The target is the flagellar protein FliJ from Buchnera aphidicola: MKYKKILFCVLKNIEEKKIKQKAIYIQNLHIQKKKYIEQLKLLINFRNEYITKLNINVNLGMPIYYWRVYKNFISMLYNAVEENNDIIKTYEKKIKKNIDQWLKNHIKLKTWNYLNQKSIISFQNRYILEEHIINDEFSQLKFFKKGSYYDLKSYQ

The starting design is an 89-residue minibinder: MAVATDSLQELMEAIKDLFKAMESDPGDDNDEDMEILRILYDSLREDQAELEEEMEEEKDLEKRNRRFLAKFREAAAEFEEPLGDIDRY

Folding the sequences together gives this model.
Amino acid sequence: MKYKKILFCVLKNIEEKKIKQKAIYIQNLHIQKKKYIEQLKLLINFRNEYITKLNINVNLGMPIYYWRVYKNFISMLYNAVEENNDIIKTYEKKIKKNIDQWLKNHIKLKTWNYLNQKSIISFQNRYILEEHIINDEFSQLKFFKKGSYYDLKSYQ
Amino acid sequence: MAVATDSLQELMEAIKDLFKAMESDPGDDNDEDMEILRILYDSLREDQAELEEEMEEEKDLEKRNRRFLAKFREAAAEFEEPLGDIDRY
Repeated sequence: MKYKKILFCVLKNIEEKKIKQKAIYIQNLHIQKKKYIEQLKLLINFRNEYITKLNINVNLGMPIYYWRVYKNFISMLYNAVEENNDIIKTYEKKIKKNIDQWLKNHIKLKTWNYLNQKSIISFQNRYILEEHIINDEFSQLKFFKKGSYYDLKSYQ
Repeated sequence: MAVATDSLQELMEAIKDLFKAMESDPGDDNDEDMEILRILYDSLREDQAELEEEMEEEKDLEKRNRRFLAKFREAAAEFEEPLGDIDRY
């Protein structure tokens, strides 16, 4: 009996910390994705620059050795662009996965806050109640995700 | 980074302390609450393992990026070196 109230407080605190940590992690994933997007832009510019240099030098009369060096370097740049795109896509998948997990944790926190306000309920009954609460909170969470102007008032 | 894993470890230690307090206070109702704590501890341990796996994947991506940047720098130096040698002839 005494420990059930402590347990609900522990559960609430855990979900609050998980939500905060997930948000920070998602923010870091966006920073890393942006880093690789900027690197991609640089690689594409280098590729275009060396393609232009190759075309100019071919028109001026280029030895086969130099033509081969240019072609190999340009091929490396094409491969680097492709690899960079793959890294960016991996971060996009990570961001989507972590946002979905963040949303699930947010819904779970709302459920634990509701249970903490009500009388302590058996573990089995909590699962049934959780299902109904999740359905109601999904609609309100949708407005919060869109940056509703009413969300700014709720922070006070 | 290590900050996120430290926070999960702090939560897991708090659950251990509560579990030990409940074990030393033998009541009939503690068995259900101790099972809930066990489930919660296992959930946090799984979350910590997943985070460590994701951070390891990010380290591998960073190593991959450093490797091809090193190859790019090496190729650029070899490219410039042949062009510079033209002036010798």

The site is a long, mostly helical surface of FliJ, and the binder lies along it with two helices. At one end, binder helix 1 and the start of helix 2 cover target L7, L11 and I14. In the middle, acidic binder residues face target K18, K94 and K97. At the other end, helix 2 meets a patch that includes target F46, Y50, Y70 and F73.

All structures and binding effects here come from computation, not measurement. Each design is compared with the baseline, meaning the best design so far.

## Design 1: F72Y and L83V

With F72Y and L83V applied, predicted binding is greatly reduced. In the baseline, binder F72 on helix 2 rests against target F46, F73 and L77, while binder L83 has no consistent partner. The variant cannot be placed reliably on the target. A tyrosine hydroxyl may be costly to bury among those nonpolar side chains, but the two changes come together, so neither can take the blame alone. Both are dropped.

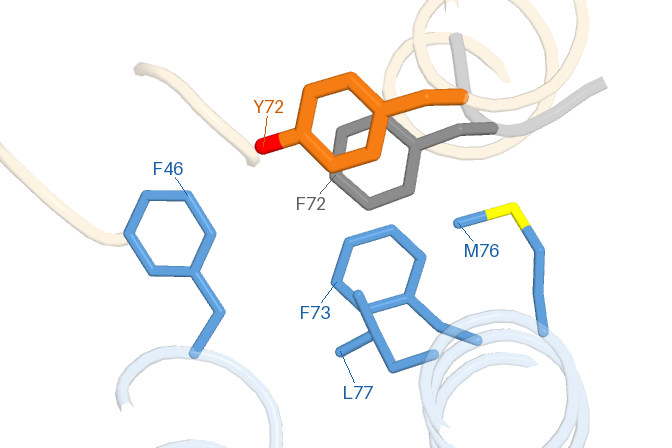
F72Y with target F46, F73, M76 and L77, showing the old side chain in gray, the new one in orange and target residues in blue. Only one of the repeated predictions is pictured each time, with dashes for its possible hydrogen bonds; the text goes by what most predictions agree on, which may be fewer bonds.

## Design 2: A76N

Against the baseline, A76N is predicted to be far worse. Binder A76 sits one turn along helix 2 from F72 and lies against target F73. With asparagine there, no dependable binding arrangement emerges. Alanine lets helices approach closely, so the likely problem is a larger, polar group in a tight nonpolar space. A76 stays.

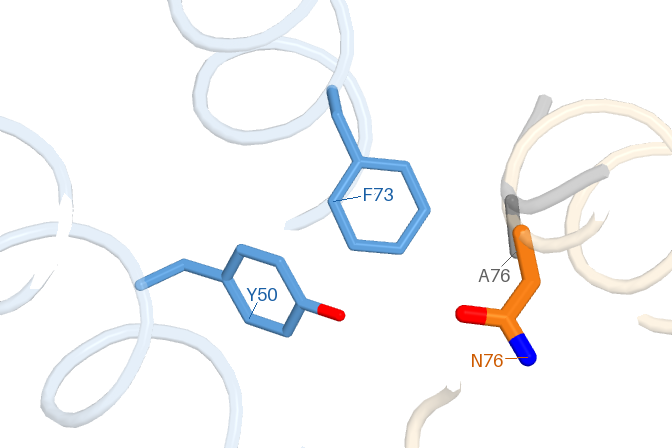
A76N with target Y50 and F73.

## Design 3: N30L and L37K

If N30L and L37K were made, binding would be expected to stay about the same. Both positions lie early in helix 2, where binder N30 grazes target Y3 and binder L37 rests on target L7. Neither new side chain keeps a regular contact, and the binder adopts a different pose. That rearrangement may offset the lost leucine contact: a similar outcome need not mean a similar interface. The baseline is unchanged.

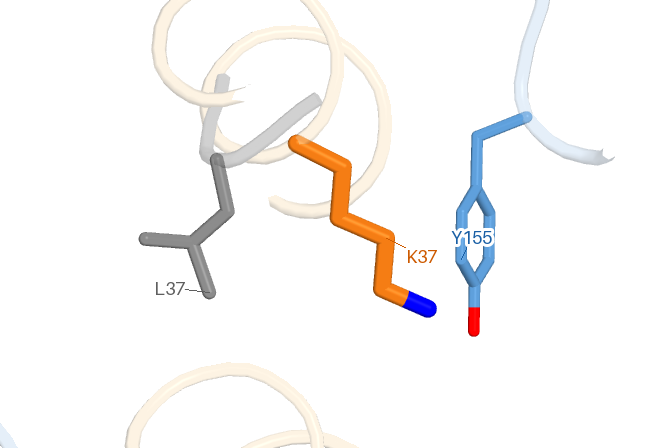
L37K with target Y155, the old binder overlaid on the new pose.

## Design 4: F79A

With F79A applied, modelled binding falls sharply. Binder F79, late in helix 2, reaches target Y50, V69 and Y70, whereas the alanine variant finds no convincing placement. A methyl group presumably cannot fill the space that the ring occupies between these residues. F79 is retained.

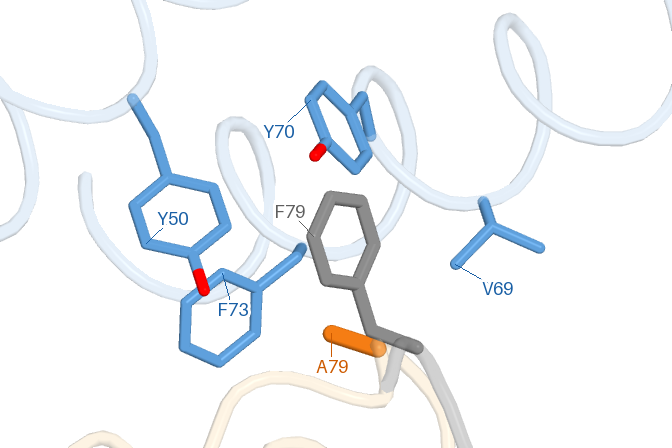
F79A with target Y50, V69, Y70 and F73.

## Design 5: S7L and E50D

Compared with the baseline, S7L with E50D is predicted to bind better. On helix 1, binder S7 hydrogen-bonds to target Q21; leucine gives up that bond and lies against target K17 and Q21. On helix 2, binder E50 forms a salt bridge with target K97 and a hydrogen bond with target Q101; the shorter aspartate simply rests against Q101.

The pose also shifts. Binder E10 gains target I14, binder L11 trades target K17 for target L11, binder I15 moves from target I14 to W112, and binder L37 leaves target L7. Better nonpolar packing along helix 1 may explain the gain, though neither change is tested alone. Both are carried forward as the new baseline.

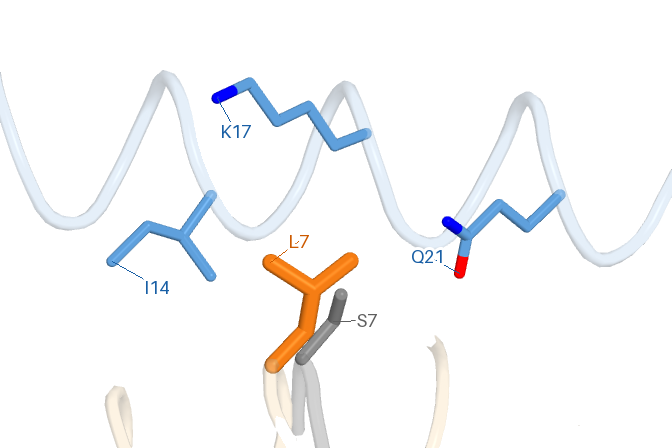
S7L with target I14, K17 and Q21, the old binder overlaid on the new pose.

## Design 6: L61Q

If L61Q were made, predicted binding would be severely compromised. Binder L61, midway along helix 2, nestles among target I87, T90, Y91 and K94. With glutamine, the complex has no well-defined pose. The two side chains are of broadly similar size, which suggests that polarity is the trouble: even threonine and lysine offer carbon surfaces that a leucine can cover. The change is dropped.

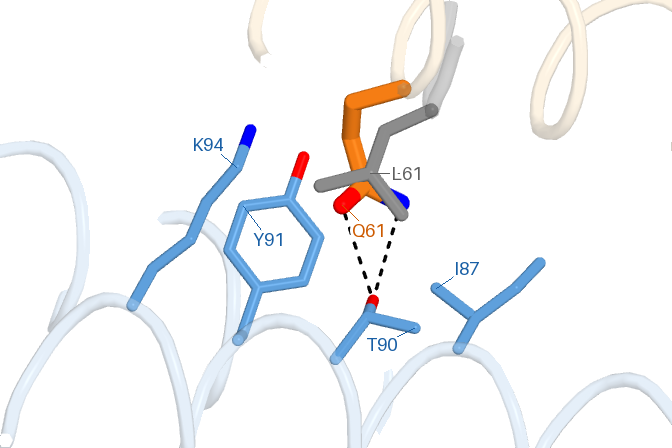
L61Q with target I87, T90, Y91 and K94.

## Design 7: D25L

With D25L applied, binding is expected to weaken. Binder D25, in the loop between the helices, only brushes target M1, and leucine does little more with target Y3. The pose shifts: binder I36, L37 and L40 gain target W112, L7 and L11, respectively, but the helix 1 contacts acquired in design 5 disappear. Aspartate often suits an exposed loop, and here it may help position the helices. D25 stays.

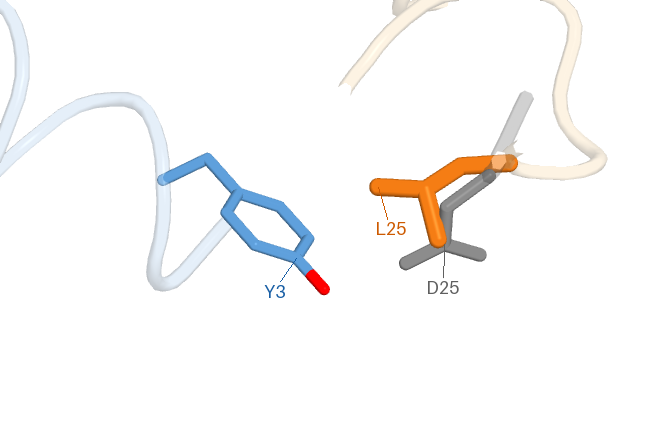
D25L with target Y3, the old binder overlaid on the new pose.

## Design 8: S43P

Relative to the baseline, the prediction for S43P is far worse. Binder S43 on helix 2 touches and hydrogen-bonds to target K108, which proline hardly reaches. Binder E10 also loses target I14, and binder E32 and I36 lose target Y114. Proline lacks the backbone amide hydrogen that a helix needs, so a distortion could explain why the losses spread so far. The baseline stands.

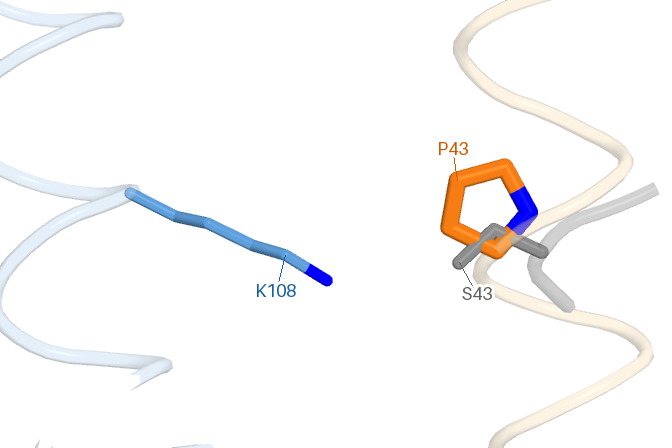
S43P with target K108, the old binder overlaid on the new pose.

## Design 9: E54P

If E54P were made, binding would be expected to suffer badly. Binder E54 lies against target Y25, hydrogen-bonds to Y25 and N98, and forms salt bridges with target K94 and K97. The proline variant has no trustworthy placement. It removes the carboxylate at the centre of this network and probably disturbs helix 2 as well, and this design cannot separate those effects. E54 is retained.

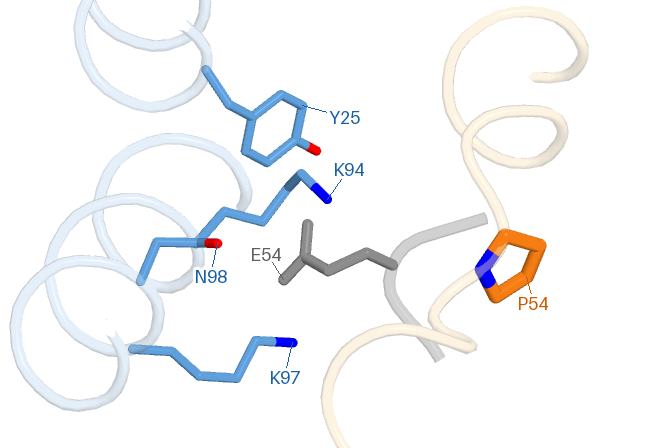
E54P with target Y25, K94, K97 and N98, the variant overlaid on the earlier design's pose.

## Design 10: Y89R

With Y89R applied, computed binding is reduced. Y89, the binder's C-terminal residue, leans on target L42, while arginine finds no lasting partner. In the shifted pose, binder L83 gains target Y66, but binder E10, I15 and L18 lose target I14, W112 and F8, respectively. An aromatic ring plausibly suits the leucine surface better than a flexible, charged side chain does. The change is dropped.

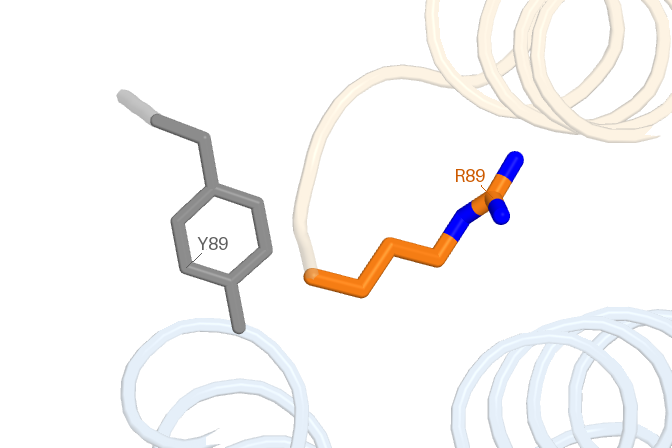
Y89R, the old binder overlaid on the new pose, with no target residue near enough to draw.

## Design 11: F68E

Set against the baseline, F68E is predicted to bind worse. Binder F68 on helix 2 covers target L43, A80 and E83. Glutamate still reaches A80 and E83, but loses L43 and puts its negative charge beside that of E83. Elsewhere, hydrogen bonds to target Y3 appear and one to target Y114 is lost, among other exchanges. Lost nonpolar packing and charge repulsion are the likely costs. F68 stays.

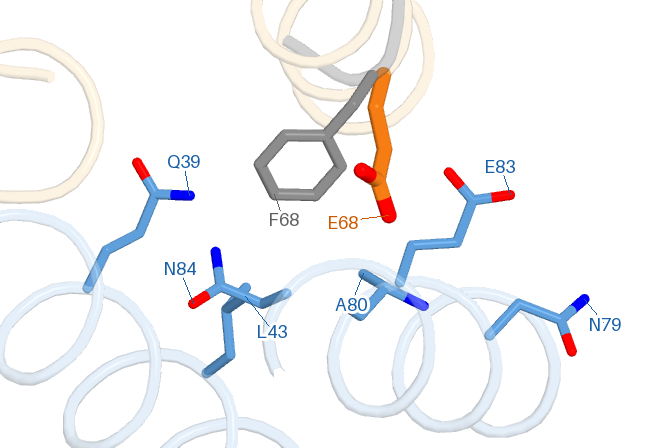
F68E with target Q39, L43, N79, A80, E83 and N84.

## Design 12: L37Y

If L37Y were made, modelled binding would be much weaker. In the current baseline, binder L37 fits among target F8, W112 and L115. Tyrosine lies against target L7 instead, the pose shifts, and the helix 1 contacts from design 5 are lost, although binder L40 and L83 gain target L11 and Y70. The ring may be too bulky for the leucine's niche. Lysine is tolerated here in design 3, but that design includes another change and starts from a pose in which L37 has a different partner. The baseline stands.

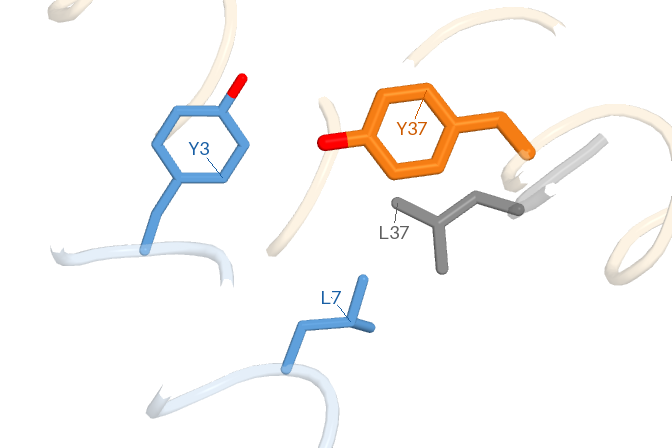
L37Y with target Y3 and L7, the old binder overlaid on the new pose.

## Design 13: D42A

With D42A applied, predicted binding is enhanced. Neither aspartate nor alanine at this helix 2 position makes a persistent target contact. Elsewhere, binder A14 and A21 gain target L11 and Y3, while binder E53 loses its salt bridge with target K97. Direct contacts do not explain the result; alanine's stronger preference for helices may steady the binder. D42A joins the baseline.

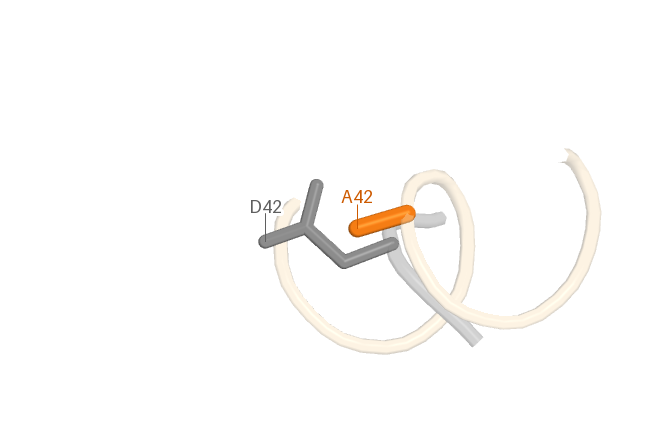
D42A, with no target residue near enough to draw.

## Design 14: A4E

Against the baseline, A4E is computed to bind better. Binder A4, near the start of helix 1, has no regular contact with the target. Glutamate reaches target K22, lying along it and forming a salt bridge. Binder L83 also gains target Y70, while binder I15 loses target L11. The added charge pair at the edge of the interface is the simplest explanation. A4E is carried forward.

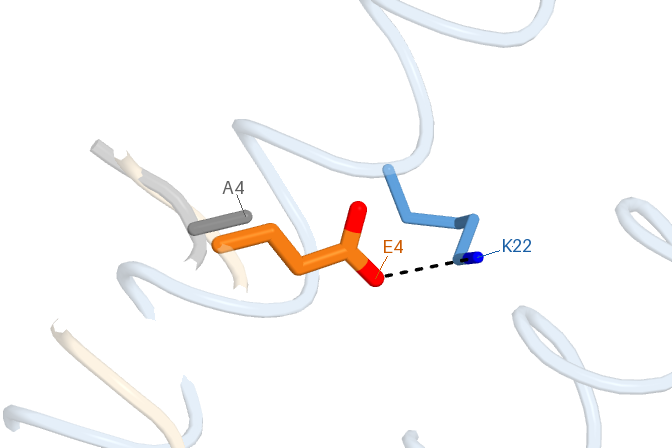
A4E with target K22.

## Design 15: L61I

If L61I were made, predicted binding would be essentially untouched. Binder L61 contacts target I87, T90, Y91 and K94; isoleucine keeps T90 and Y91 and exchanges the others for target Y36. Taken with L61Q, this suggests that nonpolar character matters more here than exact shape. The baseline keeps leucine.

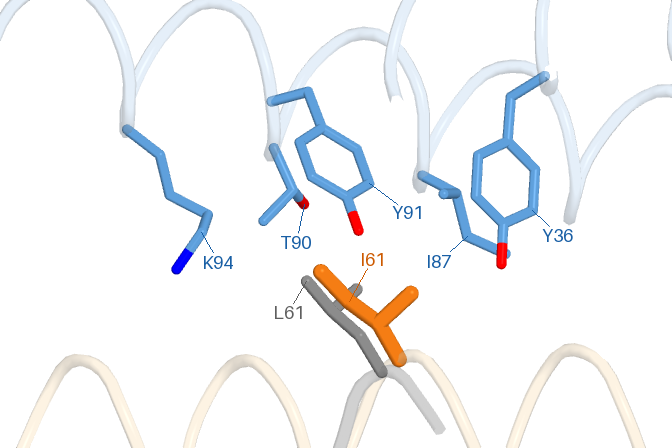
L61I with target Y36, I87, T90, Y91 and K94.

## Design 16: M1S

With M1S applied, binding is expected to be roughly maintained. Binder M1 rests on target Y25, which serine only skims. Binder I15 regains target L11, while binder D47 loses its salt bridge with target K18 and binder D50 loses target Q101. The contacts do not make clear why these losses cost so little, though a mobile terminus may contribute only weakly. The change is not adopted.

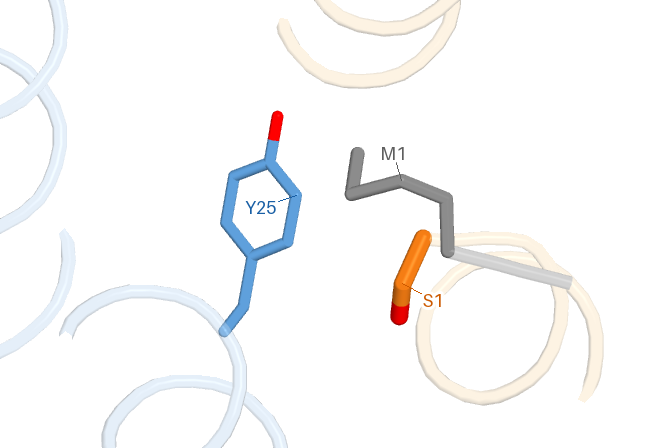
M1S with target Y25.

## What the target asks of a binder

The best design carries A4E, S7L, D42A and E50D. It has a confidently modelled interface and is predicted to bind far better than the starting design.

Its sequence is: MAVETDLLQELMEAIKDLFKAMESDPGDDNDEDMEILRILYASLREDQADLEEEMEEEKDLEKRNRRFLAKFREAAAEFEEPLGDIDRY

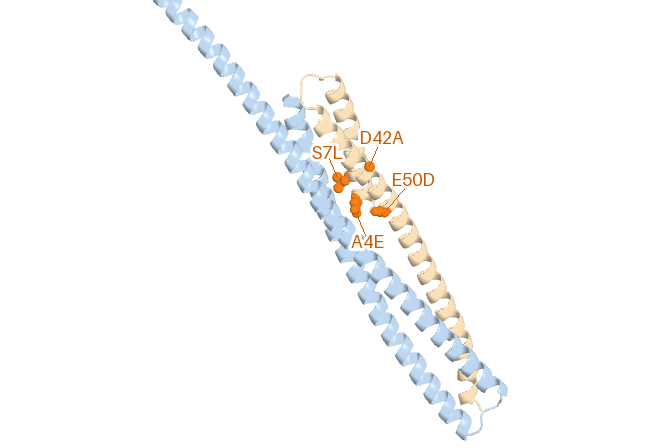
The whole final complex, with the target in pale blue, the binder in pale orange and side chains that differ from the start as orange spheres.

The predictions favor a long, unbroken helix 2 with nonpolar side chains fitted to each part of FliJ. On the binder, that means leucine at 37 against target F8 and W112, leucine or isoleucine at 61 beside target Y91, and phenylalanines at 68 and 79, with a small alanine at 76. Keeping binder Y89 is also favored, as is F72, although the latter is tested only in a paired change.

Between the nonpolar patches, the favored design answers the target's lysines with acids. Binder E54 pairs with target K94 and K97, binder D47 with target K18 and K108, and binder E4 with target K22. The predictions also favor binder L7 and D50 together, in a pose that brings helix 1 onto target L11 and W112, and alanine at binder position 42, outside the direct contacts.

They argue against proline within helix 2, polar amides at binder positions 61 and 76, a bulky ring at 37, a small side chain at 79, leucine in place of the loop's D25, and a negative charge next to target E83.